# Reading a minibinder interface on a pyrophosphokinase

The binder covers a surface made mostly of loops and strands on 2-amino-4-hydroxy-6-hydroxymethyldihydropteridine pyrophosphokinase, from Bacteroidales. This surface includes a pocket with acidic and nonpolar residues, a neighboring charged loop and a hydrophobic patch.

Target sequence: MQVVTILGSNSGNKRQLITEAIRILSSTEQWVMASSFYETAPWGFECDENFLNQVVVFQTRLSAFDFLQRCLETEKRLGRIRLAGGPRYSSRPIDIDLLFYDSVILNTPDLILPHPRMQERNFVLTPLAEILPDFVHPVFQKTIATLLQECPDKLEARKLPDQSCF

Starting binder sequence: FPNSPPFTVEELIRLLRQFMRAYIGQIRNAIRNGESEAFVLKLIREMLSYIRYYIREIRKHFQ

Modelled complex:
Amino acid sequence: MQVVTILGSNSGNKRQLITEAIRILSSTEQWVMASSFYETAPWGFECDENFLNQVVVFQTRLSAFDFLQRCLETEKRLGRIRLAGGPRYSSRPIDIDLLFYDSVILNTPDLILPHPRMQERNFVLTPLAEILPDFVHPVFQKTIATLLQECPDKLEARKLPDQSCF
Amino acid sequence: FPNSPPFTVEELIRLLRQFMRAYIGQIRNAIRNGESEAFVLKLIREMLSYIRYYIREIRKHFQ
């Protein structure tokens, strides 16, 4: 099964955090391809840093639920911190979301696939269209390129040049 | 999606409308094309699942 993910970070060494999350997931799941890194302006009252996002495709034998569990474990391992009394949208070291699991439509309290809000956000659609422009969304019956063209989001996602990590 | 602003009620309603429109179109096509009752009911159940999801998300704005 092909699982499409988006990894995001807005604090610390963002590229290194995303790269390390990919390394952890790739130790058990086959890395297939990745978008460039994309940057968006910060959201919220006191967020000082831009968000960095990358779409990454894995090949997995895990169920969508077991893959989600791997993602949650990876987030926890990389030090996701929740502060009591802070804004609900405070910065976090790493977030990993599932966008697709092949063309499966899944709708449960714990997991909804395709991700139900992806069509409304450039930070998802722009990197996704870089690597999978012709993939057909199983509900909307439209390509990712078409969804990006129709997206009402005004917050642009800016492609960053490729950089090697050692 | 913690990397984006929270969705307003108006945005959640727009998302709900998008999913309903897509499923109604698929259901109409399935009936027109003579698909099985089981296939049509599957589409209806999927649409109802999205309706329930968005109602739950909208209700969070009133709590």
């Amino acid at each position: 099964m092909q699982v499409v993910t988006i990894l995001g970070s807005n604090s610390g060494n963002k590229r290194q955090l995303i790269t390390e999350a990919i390394r952890i997931l790739s130790s058990t799941e086959q890395w297939v391809m990745a978008s460039s890194f994309y940057e968006t302006a910060p959201w919220g009252f006191e967020c000082d840093e831009n968000f960095l996002n990358q779409v990454v495709v894995f090949q997995t034998r895990l169920s969508a639920f077991d893959f989600l569990q791997r993602c949650l474990e990876t987030e926890k391992r990389l030090g996701r911190i929740r502060l009591a009394g802070g804004p609900r949208y405070s910065s976090r070291p790493i977030d990993i979301d599932l966008l697709f699991y092949d063309s499966v439509i899944l709708n449960t309290p714990d997991l909804i696939l395709p991700h139900p809000r992806m069509q409304e956000r450039n930070f998802v659609l722009t990197p996704l269209a870089e690597i999978l422009p012709d993939f057909v969304h199983p509900v909307f019956q439209k390509t990712i390129a078409t969804l990006l063209q129709e997206c009402p989001d005004k917050l642009e996602a800016r492609k960053l040049p490729d950089q090697s990590c050692f | 999606f913690p990397n984006s602003p929270p969705f307003t009620v108006e945005e959640l309603i727009r998302l709900l409308r998008q999913f309903m429109r897509a499923y109604i179109g698929q259901i109409r096509n399935a009936i027109r094309n003579g698909e099985s009752e089981a296939f049509v009911l599957k589409l209806i159940r999927e649409m109802l699942s999205y309706i329930r999801y968005y109602i739950r998300e909208i209700r969070k704005h009133f709590q």

The 63-residue minibinder places its N-terminal loop in the pocket and lays two helices over the charged loop and the patch. Nothing here has been tested at the bench: all structures and effects on binding are computed predictions. Each design is made from, and compared with, the baseline, meaning the best design so far. Residues belong to the binder unless marked as the target's.

## The charged edges of the helices

Q: What happens when R14M in the first helix is paired with E57W in the second?

A: Predicted affinity falls sharply. In the baseline, R14 forms a salt bridge with target E120, and E57 with target R117. The edits remove both charges, and the binder can no longer be placed reliably on the target. Lost charge pairing is a plausible cause, but neither edit can be blamed separately.

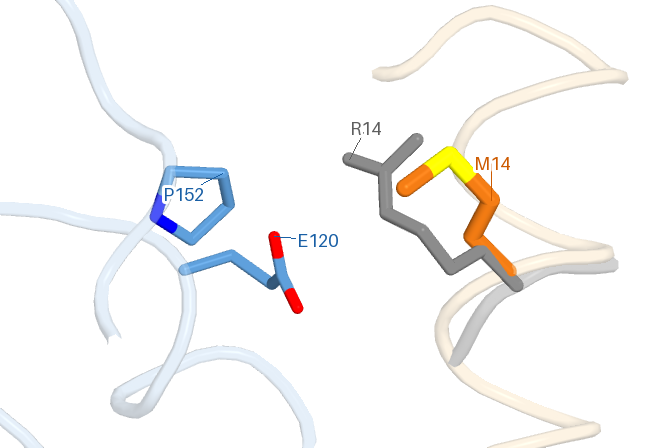
R14M near target E120 and P152, with the old side chain in gray, the new one in orange and target residues in blue. Only one of the repeated predictions is pictured each time, with dashes for its possible hydrogen bonds; the description keeps to bonds found in a majority of the models.

Q: What does R56S do in the second helix?

A: Predicted affinity is about the same, so the baseline stays. R56 only grazes target P109, and serine finds no lasting contact, while nearby E57 gains packing against target R117. The long arginine appears to contribute little.

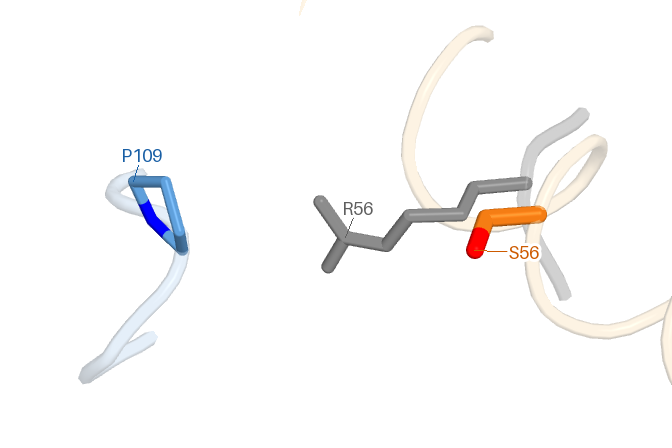
R56S beside target P109.

## The prolines of the N-terminal loop

Q: How does the design with P6M fare?

A: It is a poorer predicted binder. P6 rests against target W43 and Y89, whereas methionine only brushes target W43 and R121. The compact, rigid proline ring probably fits these aromatic side chains better than a flexible chain does.

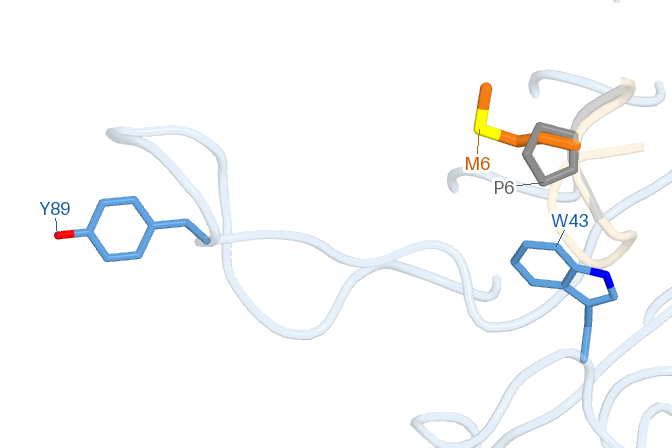
P6M with target W43 and Y89.

Q: What about P2S, earlier in the same loop?

A: Predicted affinity rises, and P2S enters the baseline. Proline simply lies against target D95, but serine hydrogen-bonds to it through both side chain and backbone. Unlike proline, serine has a hydroxyl and a backbone NH to offer a carboxylate, which may explain the gain. Nearby, F1 adds a backbone hydrogen bond to target D97, and N3 meets target G8.

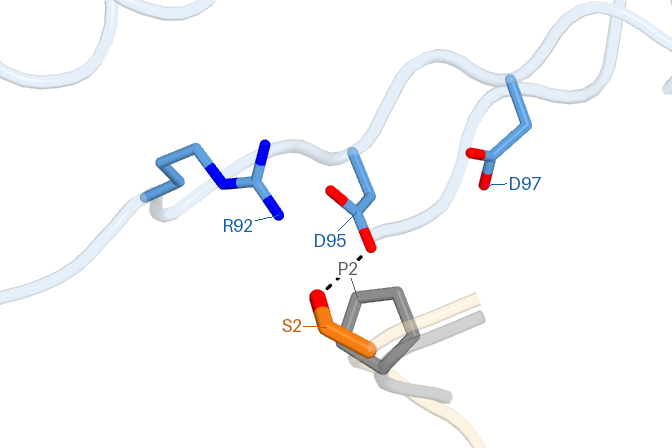
P2S with target R92, D95 and D97.

## The helix faces over the charged loop

Q: In the first helix, what is the effect of L15M?

A: It brings a large predicted gain and is carried forward with P2S. Leucine contacts target R117, Q119 and E120, and methionine keeps those with R117 and E120. Elsewhere, S4 gains a backbone hydrogen bond to target W43, while E11 loses a salt bridge to target R121. An unbranched chain may settle more easily along the charged residues' carbon stems, but the contacts do not explain so large a gain.

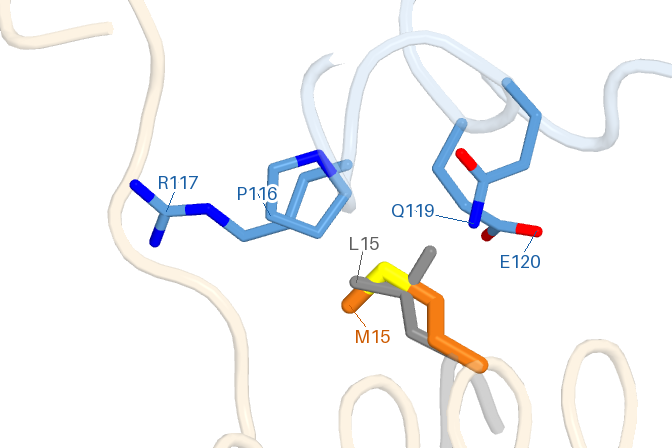
L15M with target P116, R117, Q119 and E120.

Q: One helical turn along, what does F19Y do?

A: Predicted affinity holds level, and F19 stays. Either ring sits against target P116, V139 and F140, so the added hydroxyl seems to be tolerated. E11 regains its salt bridge to target R121 and R14 reaches target P152, without a net benefit.

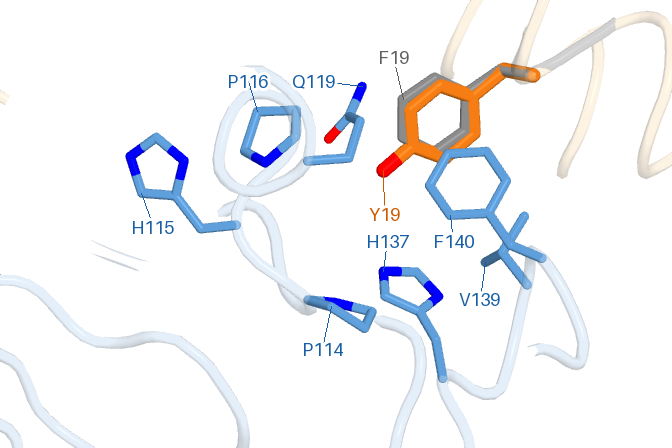
F19Y among target residues including P116, V139 and F140.

Q: How does the opposite exchange, Y54F, fare in the second helix?

A: The design is a comparable predicted binder, and Y54 is retained. Tyrosine's hydrogen bond to the backbone of target P116 gives way to ring packing on the same proline, and E11 again pairs with target R121. That hydrogen bond therefore looks replaceable.

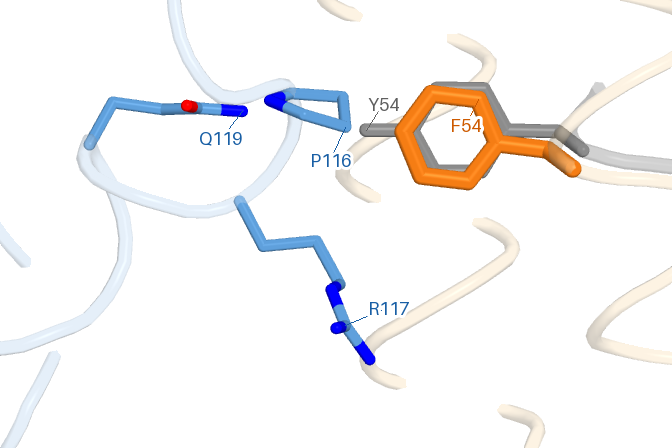
Y54F with target P116, R117 and Q119.

## The pocket and the hydrophobic patch

Q: What follows from S2R, which puts a positive charge in the binder's loop?

A: There is no clear change in predicted affinity, so S2 remains. Its hydrogen bond to target D95 is exchanged for salt bridges with target E75 and D95. The cost of desolvating and ordering a long arginine may cancel the attraction.

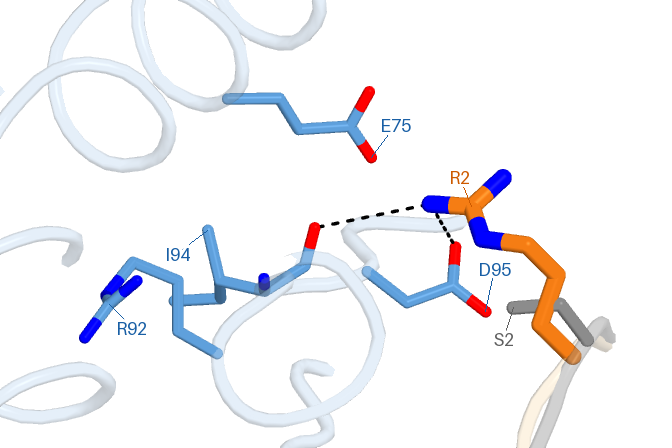
S2R with target E75, R92, I94 and D95.

Q: What if F1D at the N-terminus comes with Y50W in the second helix?

A: The result is a predicted loss. F1 nestles among target D97, L99, H115, R117, M118, F123 and V124. Aspartate gives up that packing and sets its negative charge close to target D97. At position 50, tryptophan still touches target I112 and P116 but trades target V139 for L113, while S49 gains a backbone hydrogen bond to target N107. Chemistry makes F1D the likelier cause, though the pair does not isolate it.

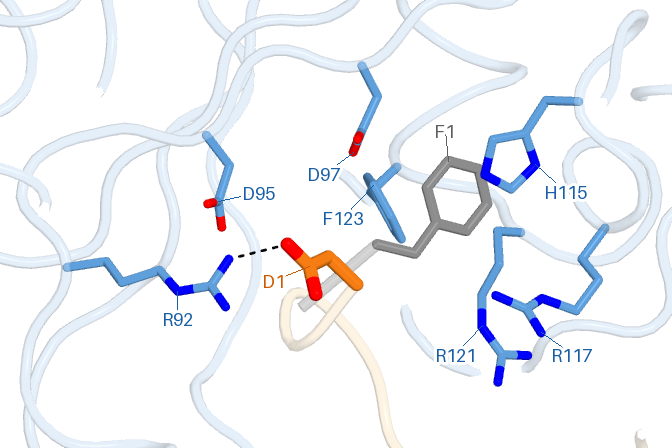
F1D among target residues including D97, H115, R117 and F123.

Q: How does Q18Y in the first helix compare with the baseline?

A: It is a far poorer predicted binder. Glutamine hydrogen-bonds to target Q119 and E120 and leans on target F140. Tyrosine lies against target Q119 and F140, and its hydrogen bonds go to target K142 and E150 instead. The bulky ring may fit badly here despite its new partners.

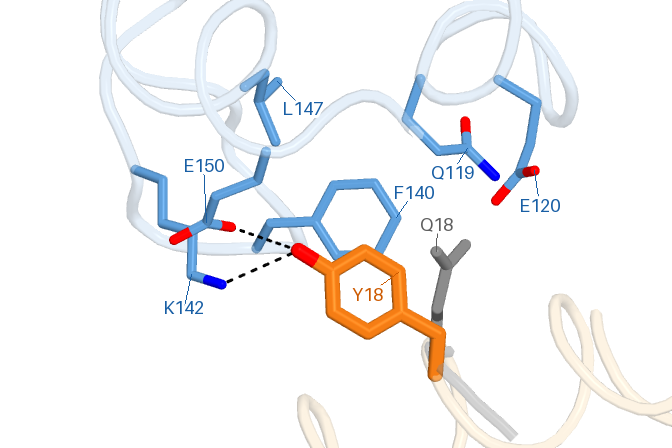
Q18Y with target residues including Q119, E120, F140, K142 and E150.

Q: At the next position, what does F19I do?

A: Predicted affinity falls steeply. Phenylalanine spans target P116, V139 and F140, of which isoleucine reaches only F140. The binder's loop also loses the S4 hydrogen bond to target R121 and the F7 contact with target E120, although E11 and R14 gain contacts. Since tyrosine is tolerated, this site seems to need an aromatic ring's reach as well as hydrophobicity.

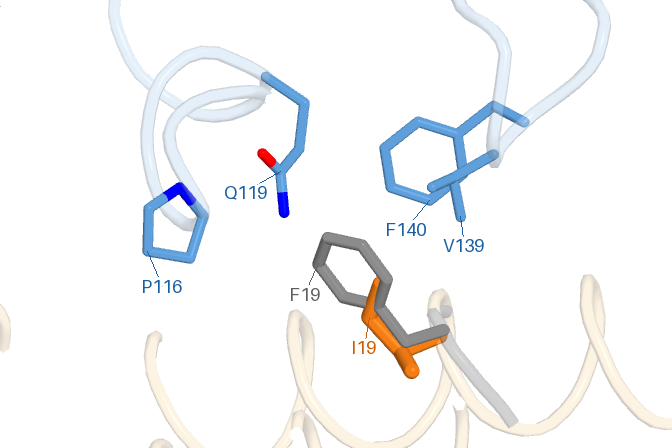
F19I with target P116, Q119, V139 and F140.

Q: What comes of removing a hydroxyl from the second helix with Y50F?

A: This is a better predicted binder, and Y50F joins P2S and L15M in the baseline. The ring stays on target I112 and P116 and now meets target I105 in place of V139. A wholly nonpolar ring plausibly suits this greasy patch. E11 also recovers its salt bridge to target R121, and S49 adds a backbone hydrogen bond to target N107.

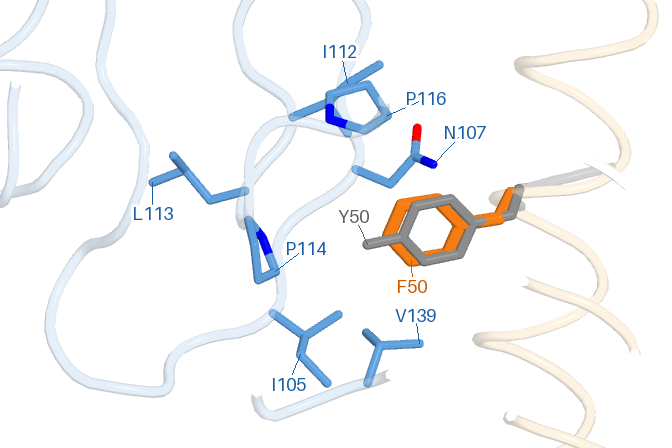
Y50F among target residues including I105, I112, P116 and V139.

## Along the charged loop and the pocket rim

Q: What happens when S2K in the loop is combined with Q18F in the first helix?

A: Predicted affinity falls. Lysine makes a backbone hydrogen bond to target D95 but brings its positive charge near target R92. Phenylalanine loses glutamine's hydrogen bonds to target Q119 and E120 and scarcely reaches target F140. Either edit, or both, could be responsible.

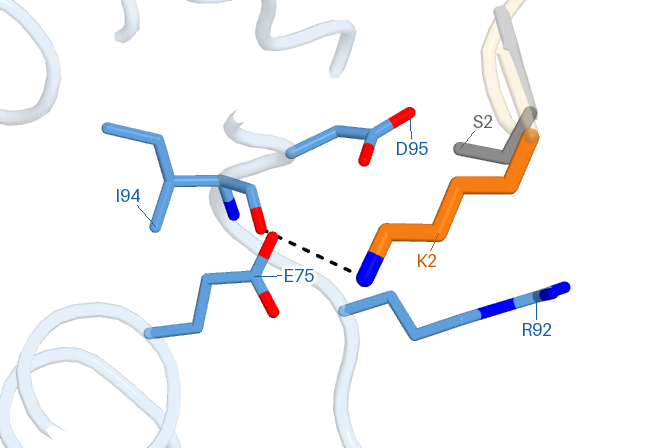
S2K with target E75, R92, I94 and D95.

Q: How does the first helix respond to the polar edit M15N?

A: The edit is a predicted loss. Methionine lies along target R117 and E120, and the shorter asparagine keeps only the latter contact. It hydrogen-bonds to target Q119, but Q18 loses its own bond to that residue. Even beside charged residues, position 15 appears to favor nonpolar packing.

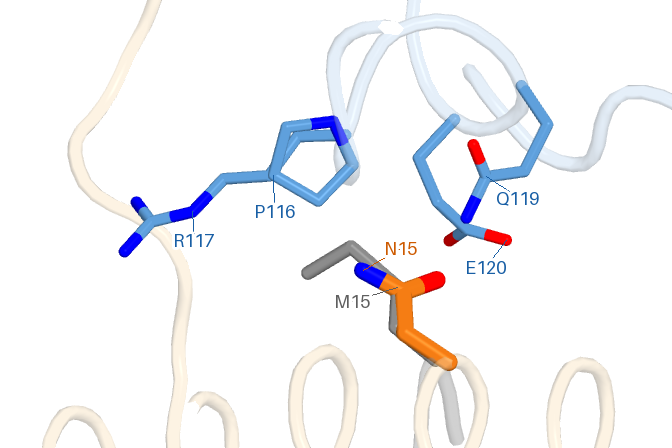
M15N with target P116, R117, Q119 and E120.

Q: What do F7P in the loop and S49G in the second helix do together?

A: Predicted affinity rises, and both edits enter the baseline. F7 touches target R117, E120 and R121, of which proline keeps only R117. Glycine gives up serine's hydrogen bonds to target N107. Meanwhile F50 gains contact with target V139, and P5 loses its backbone hydrogen bond to target R121. These mostly reduced contacts do not explain the gain. Proline might stiffen the loop, or glycine make room for the helix, but neither is tested alone.

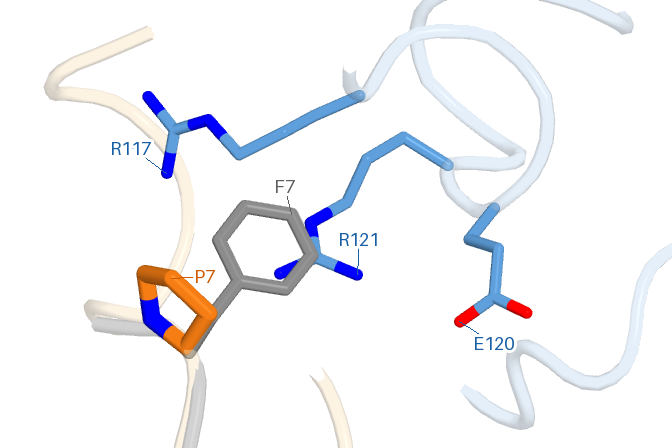
F7P with target R117, E120 and R121.

Q: Back in the pocket, what does S2N do?

A: Predicted affinity is essentially unchanged, and serine stays. Asparagine rests against target D95 instead of hydrogen-bonding to it, and makes a backbone hydrogen bond to target W43. Serine, arginine and asparagine perform alike, which suggests that the earlier gain here owes much to replacing proline.

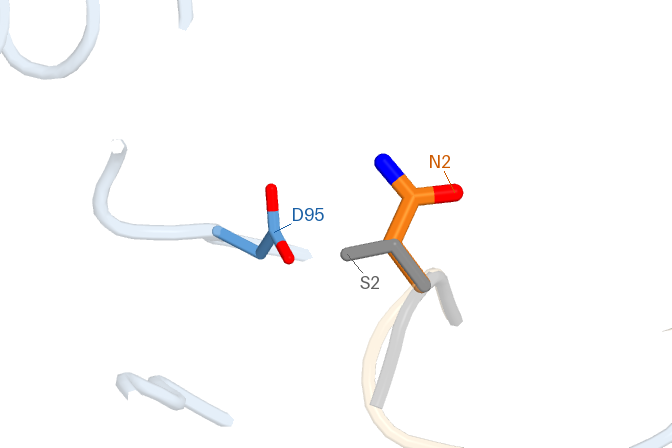
S2N beside target D95.

Q: What is the effect of shortening a first-helix side chain with Q18S?

A: The design is a similar predicted binder, so Q18 is kept. Serine touches target F140 but lacks the hydrogen bonds to target Q119 and E120. Those bonds thus seem dispensable, which points to ring bulk or shape as the problem with Q18Y.

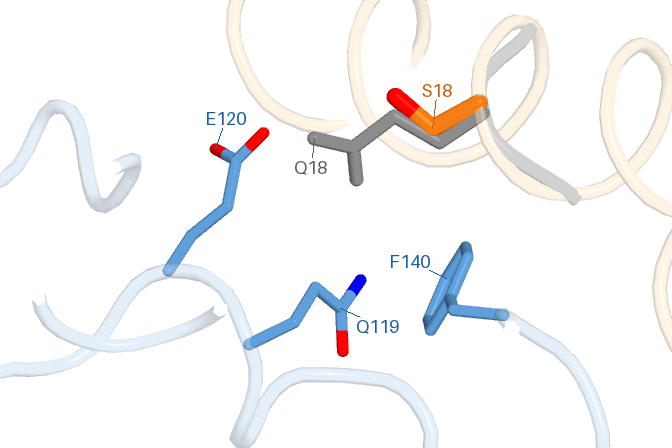
Q18S with target Q119, E120 and F140.

Q: How does S4M fare in the N-terminal loop?

A: It gives neither a clear predicted gain nor a loss, and the baseline stands. Serine hydrogen-bonds to target W43 and R121 and touches target F123, while methionine fits against target F51 and F123. N3 trades its hydrogen bond to target N53 for contacts with target N10 and D95, and P6 leaves target W43. The new contacts may roughly repay the lost ones.

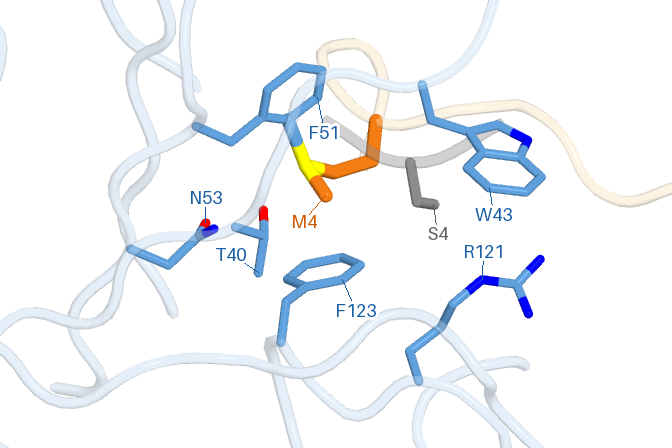
S4M with target residues including W43, F51, R121 and F123.

## The whole interface

The best design overall carries P2S, F7P, L15M, S49G and Y50F. It is a far better predicted binder than the start, and its interface is modelled with confidence.

Final binder sequence: FSNSPPPTVEELIRMLRQFMRAYIGQIRNAIRNGESEAFVLKLIREMLGFIRYYIREIRKHFQ

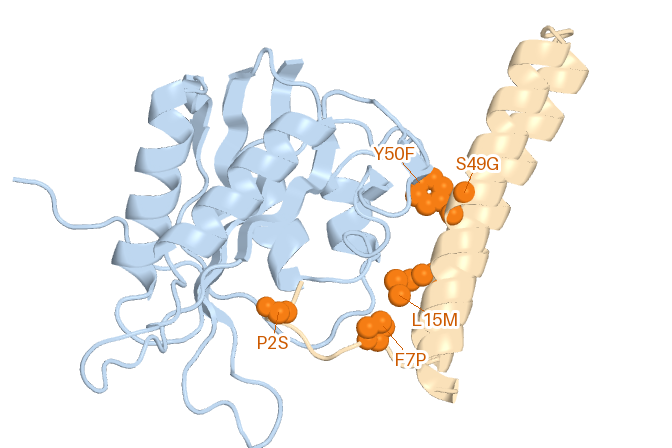
The final complex, with the target in pale blue, the binder in pale orange and side chains that differ from the start as orange spheres.

In and around the pocket, the predictions favor F1 enclosed by target L99, M118, F123 and their neighbors, a polar residue such as serine at position 2 beside target D95, and P6 against target W43. Position 4 accepts serine or methionine.

Along the helices, they favor methionine at 15 against target R117 and E120, an aromatic ring at 19 spanning target P116, V139 and F140, and phenylalanine at 50 on the patch around target I105 and I112. Position 18 suits glutamine or serine, and position 54 tyrosine or phenylalanine. P7 and G49 are supported only as a pair.

The predictions argue against methionine at 6, asparagine at 15, tyrosine at 18 and isoleucine at 19. With less certainty about the individual edits, they also discourage placing like charges beside target D97 or R92, and replacing both R14 and E57 with nonpolar residues.